Target: the immunoglobulin-like domain-containing protein from Phocaeicola plebeius.

Target sequence: MNMIQNHYPLNTKNVYAILLNPKLKSLIFGGDWTLQKWENGSWMGAKMNGMYGFGDVGMQLNFAPDYYCFSYPVSCYRITPGKYRIIQSFHDGREEITVSAEFWIDE

Starting minibinder sequence: MTIYRVNGTEYTEEEVHEKVAEIFRNAGLEFKKKLKTKESLLDGFMMIVMVEFPDADISDIEIID

Computed backbone of the complex, before any changes:
Amino acid sequence: MNMIQNHYPLNTKNVYAILLNPKLKSLIFGGDWTLQKWENGSWMGAKMNGMYGFGDVGMQLNFAPDYYCFSYPVSCYRITPGKYRIIQSFHDGREEITVSAEFWIDE
Amino acid sequence: MTIYRVNGTEYTEEEVHEKVAEIFRNAGLEFKKKLKTKESLLDGFMMIVMVEFPDADISDIEIID
């Protein structure tokens, strides 16, 4: 998975990513992606703003696109400047697949 | 000729393809496919709307054949 931008301003509401699907798999996924921040040599879970993330509903498209574009509302988290990553999981009917993409929040 | 419009900005089919390719390059990817079907062109246009027009809603969008 690749971020559309490597750097976002501190007040960004959303970040965006592209997942290539060249084998045209019909992926099943939820809205419960996670955000982590790189702190002191490790990935730490980012803290939410008291509002919670997406509803936990499994999704499957009726078609298999050759790419997905995701919008991640990072404004749900308490954001400080630093290095972050999005983690998203999918199921392709046989196994669970986990992908990630890194980006920076600038001050 | 189909025109894809959002908030007064119009894209031809070729312009949708060019903009999608630009978004892919910004992500460090190469967009290798041609947008040939209505479904693929709509998918590409909706990516443009999400990325470039995040405040637009369904009422701001028109597809003109």

All structures and binding effects described here were computed, and none was measured.

## Trial 1

The binder's Asn26 (helix 1) was changed to Tyr and Asp43 (helix 2) to Asn. Asn26 had grazed the target's Met3 and Ile4, and Asp43 its Phe63 and Tyr67. The pair was expected to strengthen the complex and became the working design.

Tyr26 packed against the target's Ile4, while Asn43 lay against Tyr67 and hydrogen-bonded to its backbone. A neutral amide, able to donate as well as accept hydrogen bonds, may have suited this site better than a carboxylate, although neither change was tested alone.

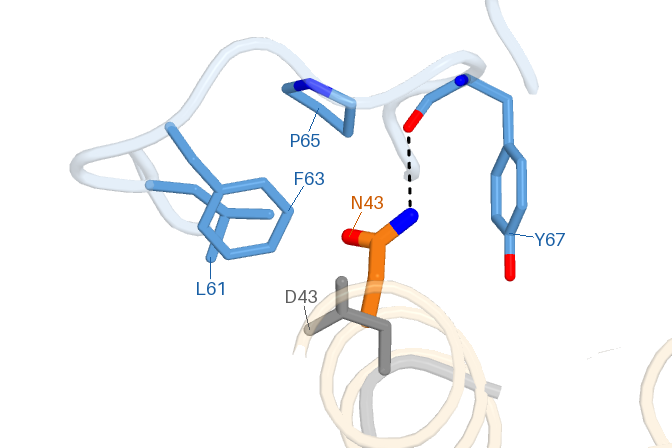
Asp43 to Asn near Leu61, Phe63, Pro65 and Tyr67, with the old side chain gray, the new one orange and target residues blue. Dashes in these pictures mark polar contacts in a single prediction; some don't hold up in repeat predictions, and the text doesn't count them.

## Trial 2

The binder's Phe24 (helix 1) was changed to Ile and Leu29 (the following loop) to Ala. Both had rested on the target's Ile18 and Leu20, with Phe24 also reaching Tyr67 and Leu29 reaching Asn2. The variant was predicted to bind far more loosely and was set aside.

No reliable bound structure emerged. Shrinking both side chains probably left their shared hydrophobic patch poorly covered.

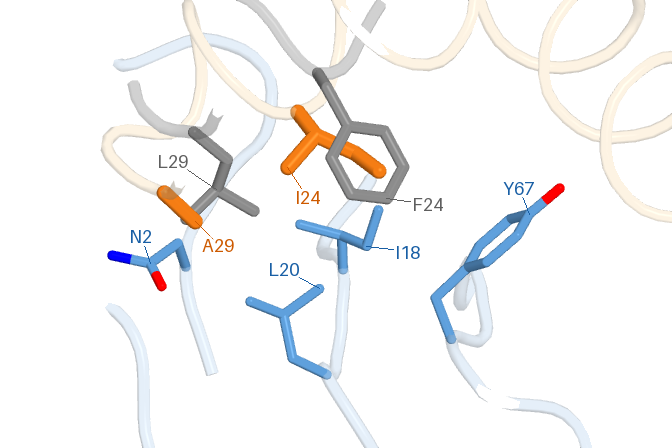
Phe24 to Ile and Leu29 to Ala, with the target's Asn2, Ile18, Leu20 and Tyr67.

## Trial 3

Binder Leu29, which contacted the target's Asn2, Ile18 and Leu20, was changed to Ser. Binder Asn43, hydrogen-bonded to the target's Tyr67 backbone, was changed to Val. According to the structural model, binding decreased sharply.

The binder could not be placed with confidence. Serine offers little nonpolar surface and valine's side chain cannot hydrogen-bond, so either could have been responsible.

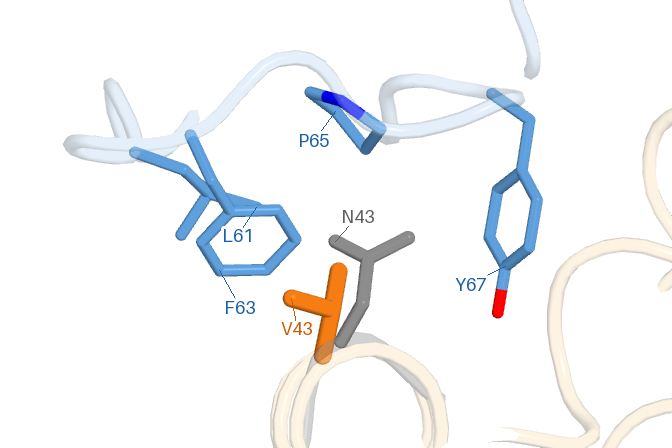
Asn43 to Val, laid onto the earlier pose, with the target's Leu61, Phe63, Pro65 and Tyr67.

## Trial 4

The binder's Tyr26 was changed to Asn, Ala27 to Phe and Val51 (helix 2) to His. Tyr26 and Ala27 had touched the target's Ile4, Ala27's backbone had hydrogen-bonded to Asn2, and Val51 had met Tyr16. These changes were expected to weaken the complex greatly.

The bound arrangement was uncertain. Since the starting design had accommodated Asn26, crowding by Phe27 or the polarity of His51 seemed likelier causes.

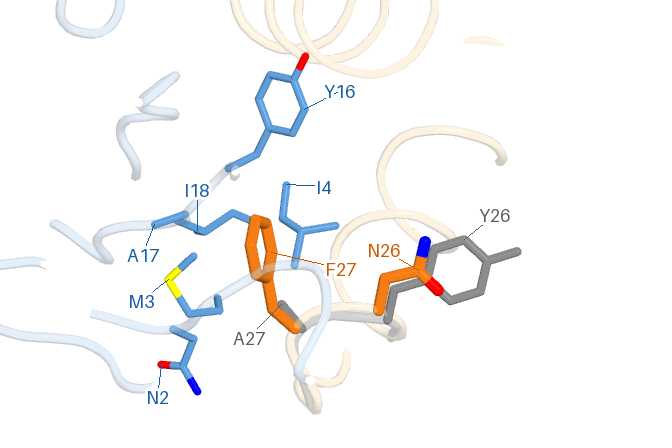
Ala27 to Phe and Tyr26 to Asn, laid onto the earlier pose, near the target's Asn2, Met3, Ile4 and Ile18.

## Trial 5

In helix 2, Asn43 was changed to Leu, Met46 to Leu and Val51 to Ala. Asn43 had engaged the target's Tyr67 and Val51 its Tyr16, whereas Met46 had no steady contact. Predicted binding was much looser.

The model settled on no dependable complex. Leucine matches asparagine roughly in size but lacks its amide, and alanine offers Tyr16 less surface; both plausibly contributed.

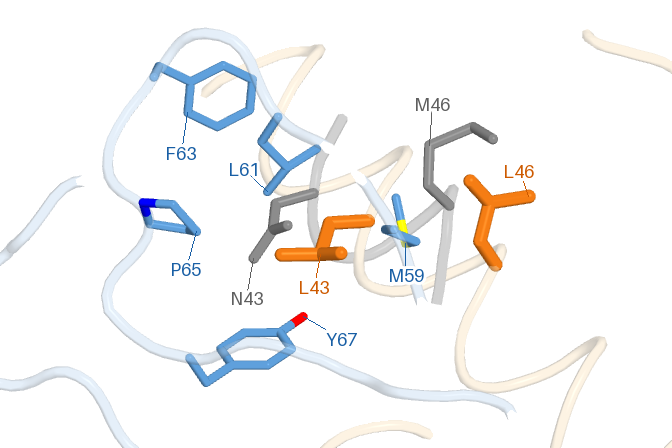
Asn43 to Leu and Met46 to Leu, with the target's Met59, Leu61, Phe63, Pro65 and Tyr67.

## Trial 6

The binder's Phe24 and loop residue Lys33 were each changed to Arg. Phe24 had lain against the target's Ile18, Leu20 and Tyr67, and Lys33 had formed a salt bridge with Asp66. In the model, the pair reduced binding severely.

No trustworthy pose resulted. Arg33 conserved the positive charge, so the more probable difficulty was burying charged Arg24 against a nonpolar surface.

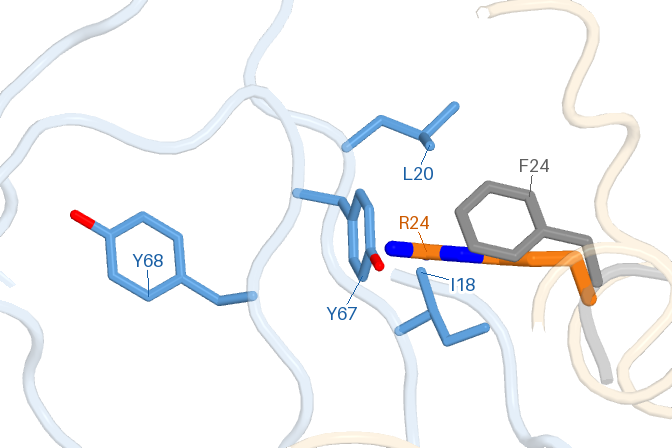
Phe24 to Arg, laid onto the earlier pose, with the target's Ile18, Leu20, Tyr67 and Tyr68.

## Trial 7

Binder Phe24, seated on the target's Ile18, Leu20 and Tyr67, was changed to Glu, and Tyr26, beside the target's Ile4, to Phe. A much weaker complex was expected.

The binder's position was unresolved. Phe26 removed only a hydroxyl, making Glu24 the stronger suspect. Together with the Ile and Arg variants, this suggested that position 24 needed a large, uncharged ring.

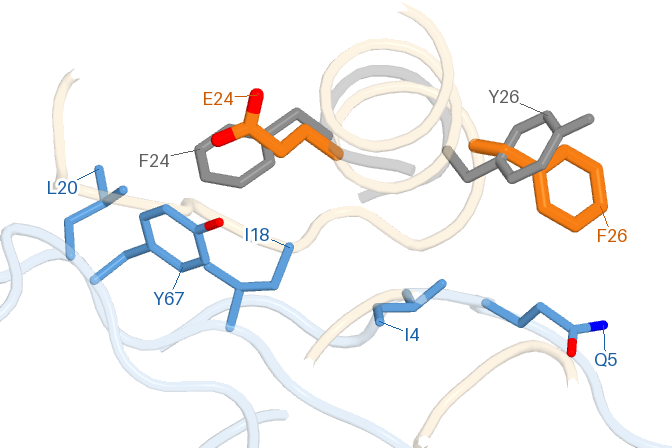
Phe24 to Glu and Tyr26 to Phe, laid onto the earlier pose, near the target's Ile4, Ile18, Leu20 and Tyr67.

## Trial 8

The binder's Tyr26 was changed to Leu, Lys32 to Tyr and Leu35 to Ser. Tyr26 had packed against the target's Ile4; the two loop residues had no steady contacts. The variant was predicted to bind more tightly and became the working design.

Leu26 only brushed the target's Met3 and Ile4, Tyr32 brushed Tyr67, and Ser35 made no lasting contact. Binder Asn43 gained packing against the target's Pro65, but Phe31 left the target's Tyr67 and Lys33 lost its salt bridge. These contacts did not readily explain the gain, though the salt bridge appeared dispensable.

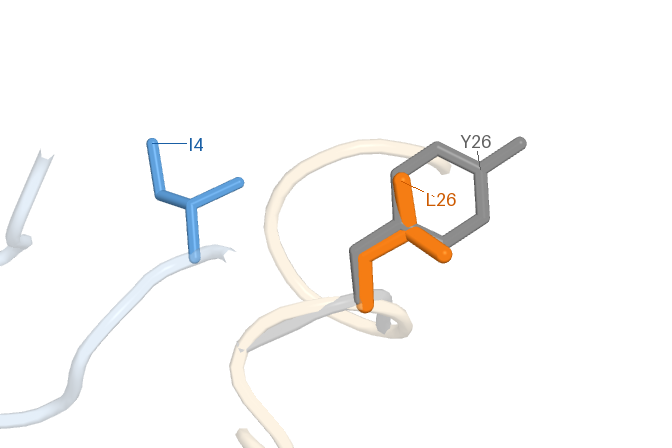
Tyr26 to Leu, with the target's Ile4.

## Trial 9

The binder's Glu15 (helix 1), which had no steady target contact, was changed to Gln, and Val51, next to the target's Tyr16, to Ile. According to the structural model, binding was essentially unaffected, and the working design was retained.

Gln15 stayed clear of the target, while Ile51 touched its Ile4 and Cys69 as well as Tyr16. The extra carbon apparently fitted without adding a clear benefit.

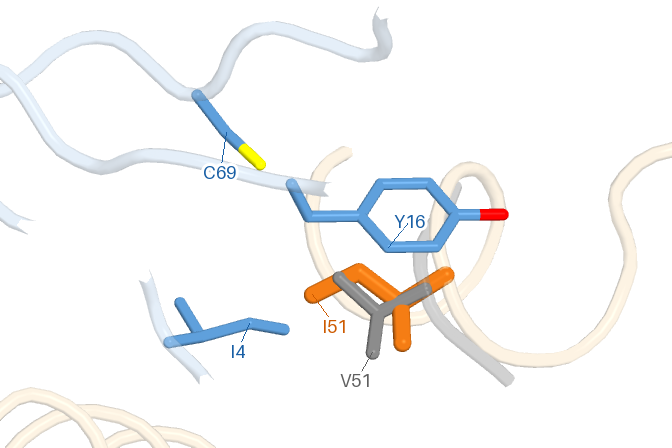
Val51 to Ile, with the target's Ile4, Tyr16 and Cys69.

## Trial 10

Binder Tyr32 and Met47 (helix 2) were each changed to Leu. Tyr32 had grazed the target's Tyr67, and Met47 had packed against Ile18, Tyr67 and Cys69. The pair was expected to weaken the complex substantially.

Leu32 only skimmed the target's Leu20, Leu47 no longer reached Ile18, and binder Ala27 lost its hydrogen bond to the target's Asn2. Methionine's longer, flexible chain may have spanned this site better, though the missing ring at 32 could also have mattered.

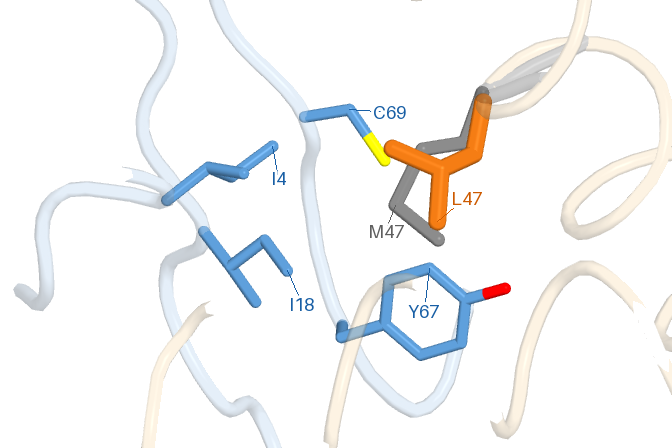
Met47 to Leu, with the target's Ile4, Ile18, Tyr67 and Cys69.

## Trial 11

The binder's Val20 (helix 1) was changed to Ile, Met47 to Tyr and Met50 (helix 2) to Ile. Val20 had brushed the target's Tyr67, Met47 had contacted Ile18, Tyr67 and Cys69, and Met50 had spread across Tyr16, Met59, Cys69, Phe70 and Ser71. The variant was predicted to bind far less tightly.

No convincing complex was obtained. A rigid ring and a branched chain probably could not follow the target's strands as the methionines had.

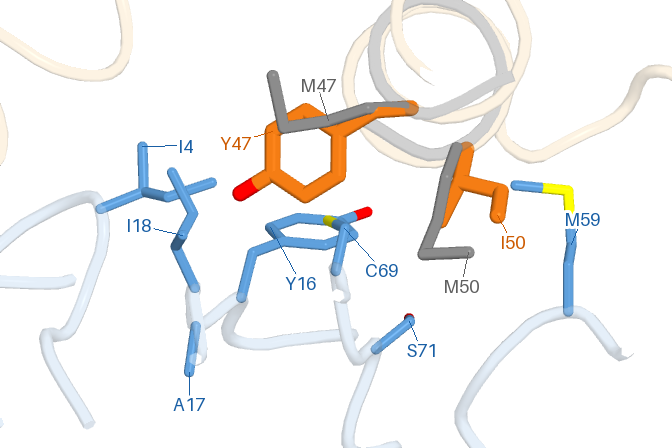
Met50 to Ile and Met47 to Tyr, laid onto the earlier pose, near the target's Tyr16, Ile18, Met59, Cys69 and Ser71.

## Trial 12

Binder Leu26, lightly touching the target's Met3 and Ile4, was changed to Phe, and Asn43 to Val. Asn43 had nestled among the target's Leu61, Phe63, Pro65 and Tyr67, hydrogen-bonding to the Tyr67 backbone. Modelled binding decreased markedly.

Phe26 grazed Ile4, while Val43 lost Leu61 and the hydrogen bond. Binder Met46 left the target's Met59, and Met50 left Phe70 and Ser71 despite gaining a backbone hydrogen bond to Tyr16. This suggested that Asn43 helped seat helix 2.

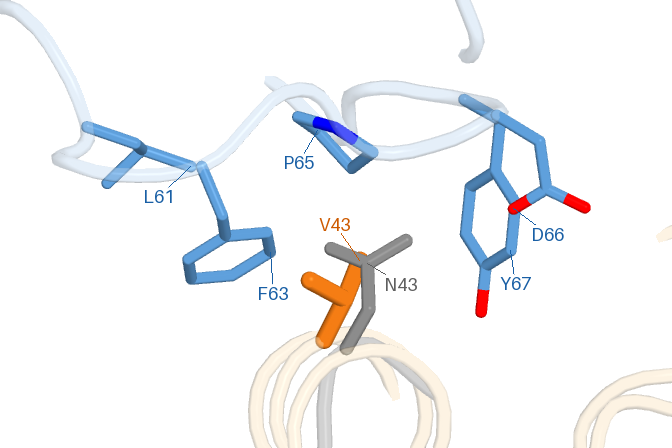
Asn43 to Val, with the target's Leu61, Phe63, Pro65, Asp66 and Tyr67.

## Trial 13

The binder's Lys34 (loop) was changed to Pro and Ser40 (helix 2) to Gly. Neither had made steady contact with the target. The changes were expected to strengthen the complex and were carried into the working design.

Pro34 just reached the target's Asp66 and Tyr67, and Gly40 had no stable contact. However, binder Phe31 and Tyr32 now packed against the target's Leu20, and Tyr32 hydrogen-bonded to the Asp66 backbone. Proline may have constrained the loop favorably, or glycine may have made room for it.

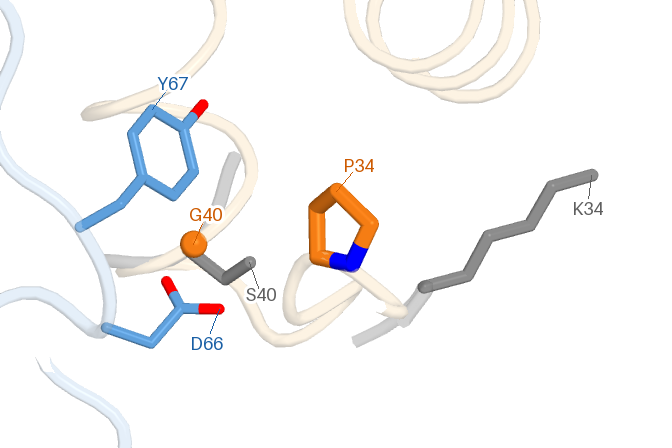
Lys34 to Pro and Ser40 to Gly, with the old binder laid onto the new pose, near the target's Asp66 and Tyr67.

## Trial 14

Binder Tyr32 was changed to Leu and Asn43 to Phe. Tyr32 had contacted the target's Leu20, Pro22 and Asp66, and Asn43 its Leu61, Phe63, Pro65 and Tyr67; each had hydrogen-bonded to the target's backbone. Much looser binding was predicted.

The model gave no secure placement. Neither replacement could supply those hydrogen bonds, and Phe43 may also have been too bulky.

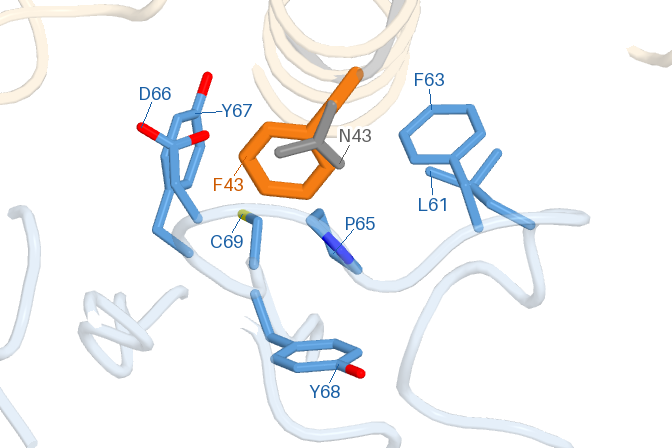
Asn43 to Phe, laid onto the earlier pose, near the target's Leu61, Phe63, Pro65 and Tyr67.

## Trial 15

The binder's Leu29 and Tyr32 were each changed to Phe. Leu29 had touched the target's Asn2, Ile18 and Leu20, while Tyr32 had touched Leu20, Pro22 and Asp66, hydrogen-bonding to the last. According to the structural model, binding decreased.

Phe29 kept the same partners, but Phe32 lost Pro22 and the hydrogen bond. The tyrosine hydroxyl thus seemed useful, although a cost from Phe29 could not be excluded.

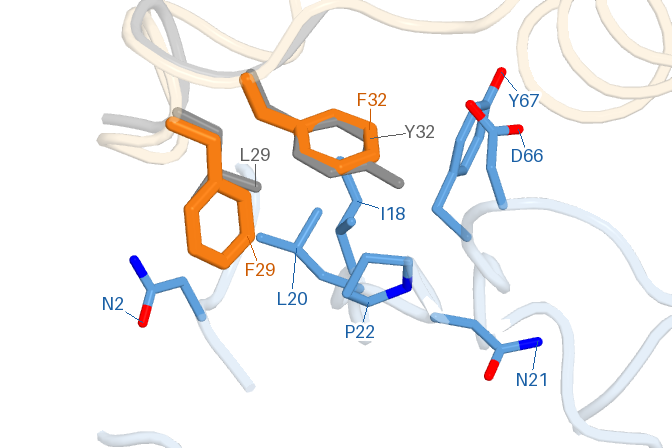
Tyr32 to Phe and Leu29 to Phe, near the target's Asn2, Ile18, Leu20, Pro22 and Asp66.

## Trial 16

Binder Ala27, whose backbone hydrogen-bonded to the target's Asn2, was changed to Ile, and Val51, against the target's Tyr16, to Trp. The pair was expected to weaken the complex considerably.

Both new side chains packed against the target's Ile4, and Trp51 retained Tyr16, but the Asn2 hydrogen bond and binder Ile23's contact with Ile4 disappeared. The added bulk probably held helix 1 away from the target.

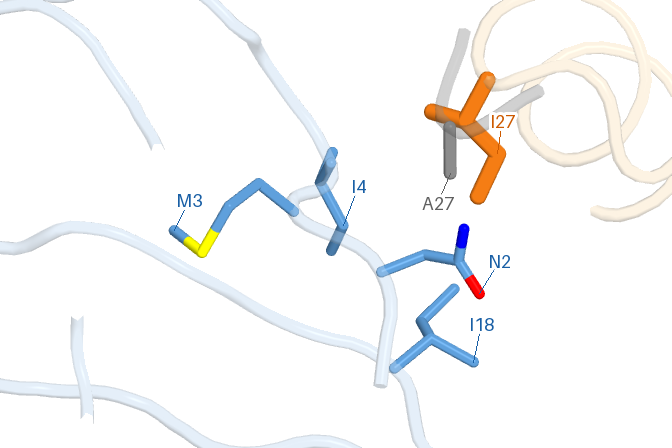
Ala27 to Ile, with the target's Asn2, Met3, Ile4 and Ile18.

## Trial 17

The binder's Ala27 was changed to Tyr and Pro34 to Trp. Ala27 had hydrogen-bonded through its backbone to the target's Asn2, and Pro34 had grazed Asp66 and Tyr67. The variant was predicted to bind far more weakly.

Its bound geometry was undetermined. As with Phe and Ile, position 27 may have lacked room, while Trp34 could have disturbed the loop.

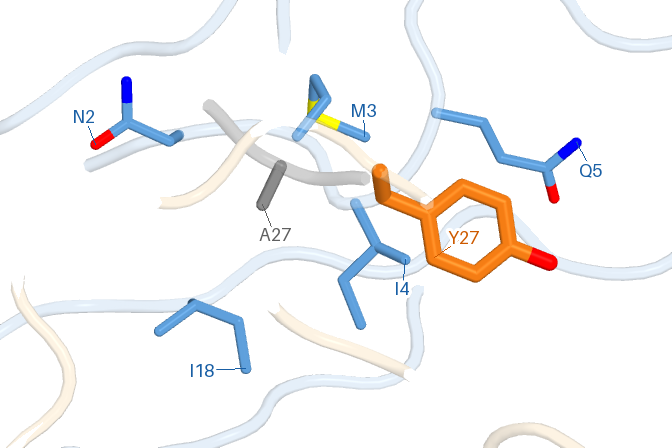
Ala27 to Tyr, with the target's Asn2, Met3, Ile4, Gln5 and Ile18.

## Trial 18

In helix 2, Glu39 was changed to Lys and Asn43 to Ala. Both had contacted the target's Phe63, and Asn43 had also met Leu61, Pro65 and Tyr67, hydrogen-bonding to the last. Computed binding fell steeply.

Lys39 still touched Phe63, and binder Tyr32 gained a hydrogen bond to the target's Asp66, but Ala43 scarcely reached its neighbors. Losing asparagine's packing and hydrogen bond was the likelier cause, although the charge reversal was not tested separately.

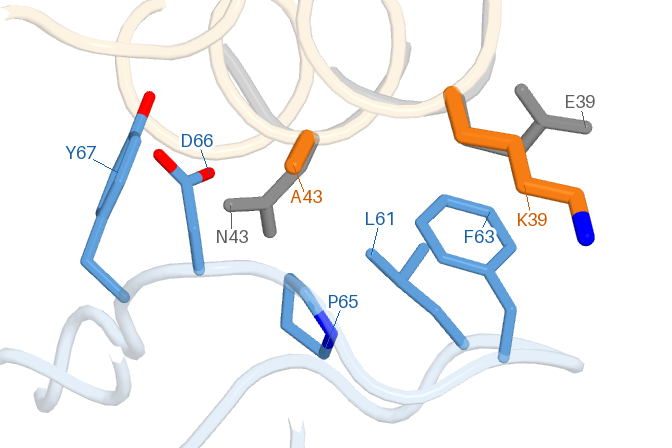
Asn43 to Ala and Glu39 to Lys, with the target's Leu61, Phe63, Pro65, Asp66 and Tyr67.

## Final design

The best design was that of trial 13, which differed from the start by Leu26, Tyr32, Pro34, Ser35, Gly40 and Asn43. It was predicted to bind far better than the starting design, with a confidently modelled interface.

Final sequence: MTIYRVNGTEYTEEEVHEKVAEIFRLAGLEFYKPSKTKEGLLNGFMMIVMVEFPDADISDIEIID

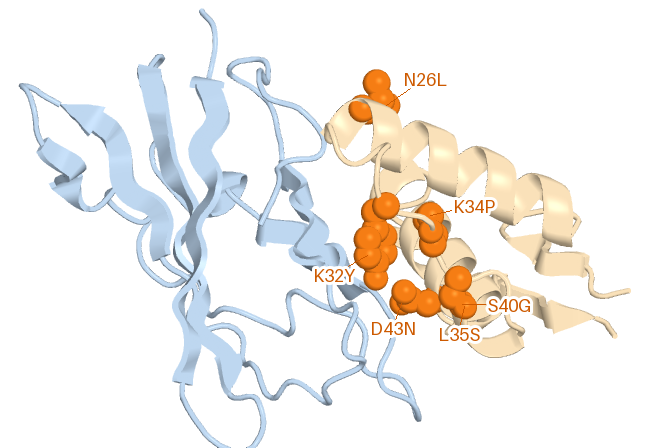
The final complex, with the target pale blue, the binder pale orange and side chains differing from the start as orange spheres.

## What the predictions favored

The predictions favored hydrophobic cover for the target's strands: binder Phe24, Leu29 and Phe31 around the target's Ile18 and Leu20, and flexible Met47 and Met50 across the surface spanning Tyr16, Tyr67, Cys69 and Ser71. At the edges, binder Ile23 met the target's Ile4, Glu39 and Leu42 met Phe63, and Met46 met Met59. They also favored side chains that both packed and hydrogen-bonded to the target's backbone, namely Asn43 at Tyr67 and Tyr32 at Asp66, the latter in a loop containing Pro34 and Ser35. Binder position 27 appeared to need a small residue, and position 51 a medium aliphatic one, Val or Ile.

Because changes came in groups, the cautions remain inferences. The predictions disfavored charge at 24, smaller side chains at 24 or 29, bulk at 27, branched or aromatic replacements for Met47 and Met50, and nonpolar substitutes for Tyr32 or Asn43.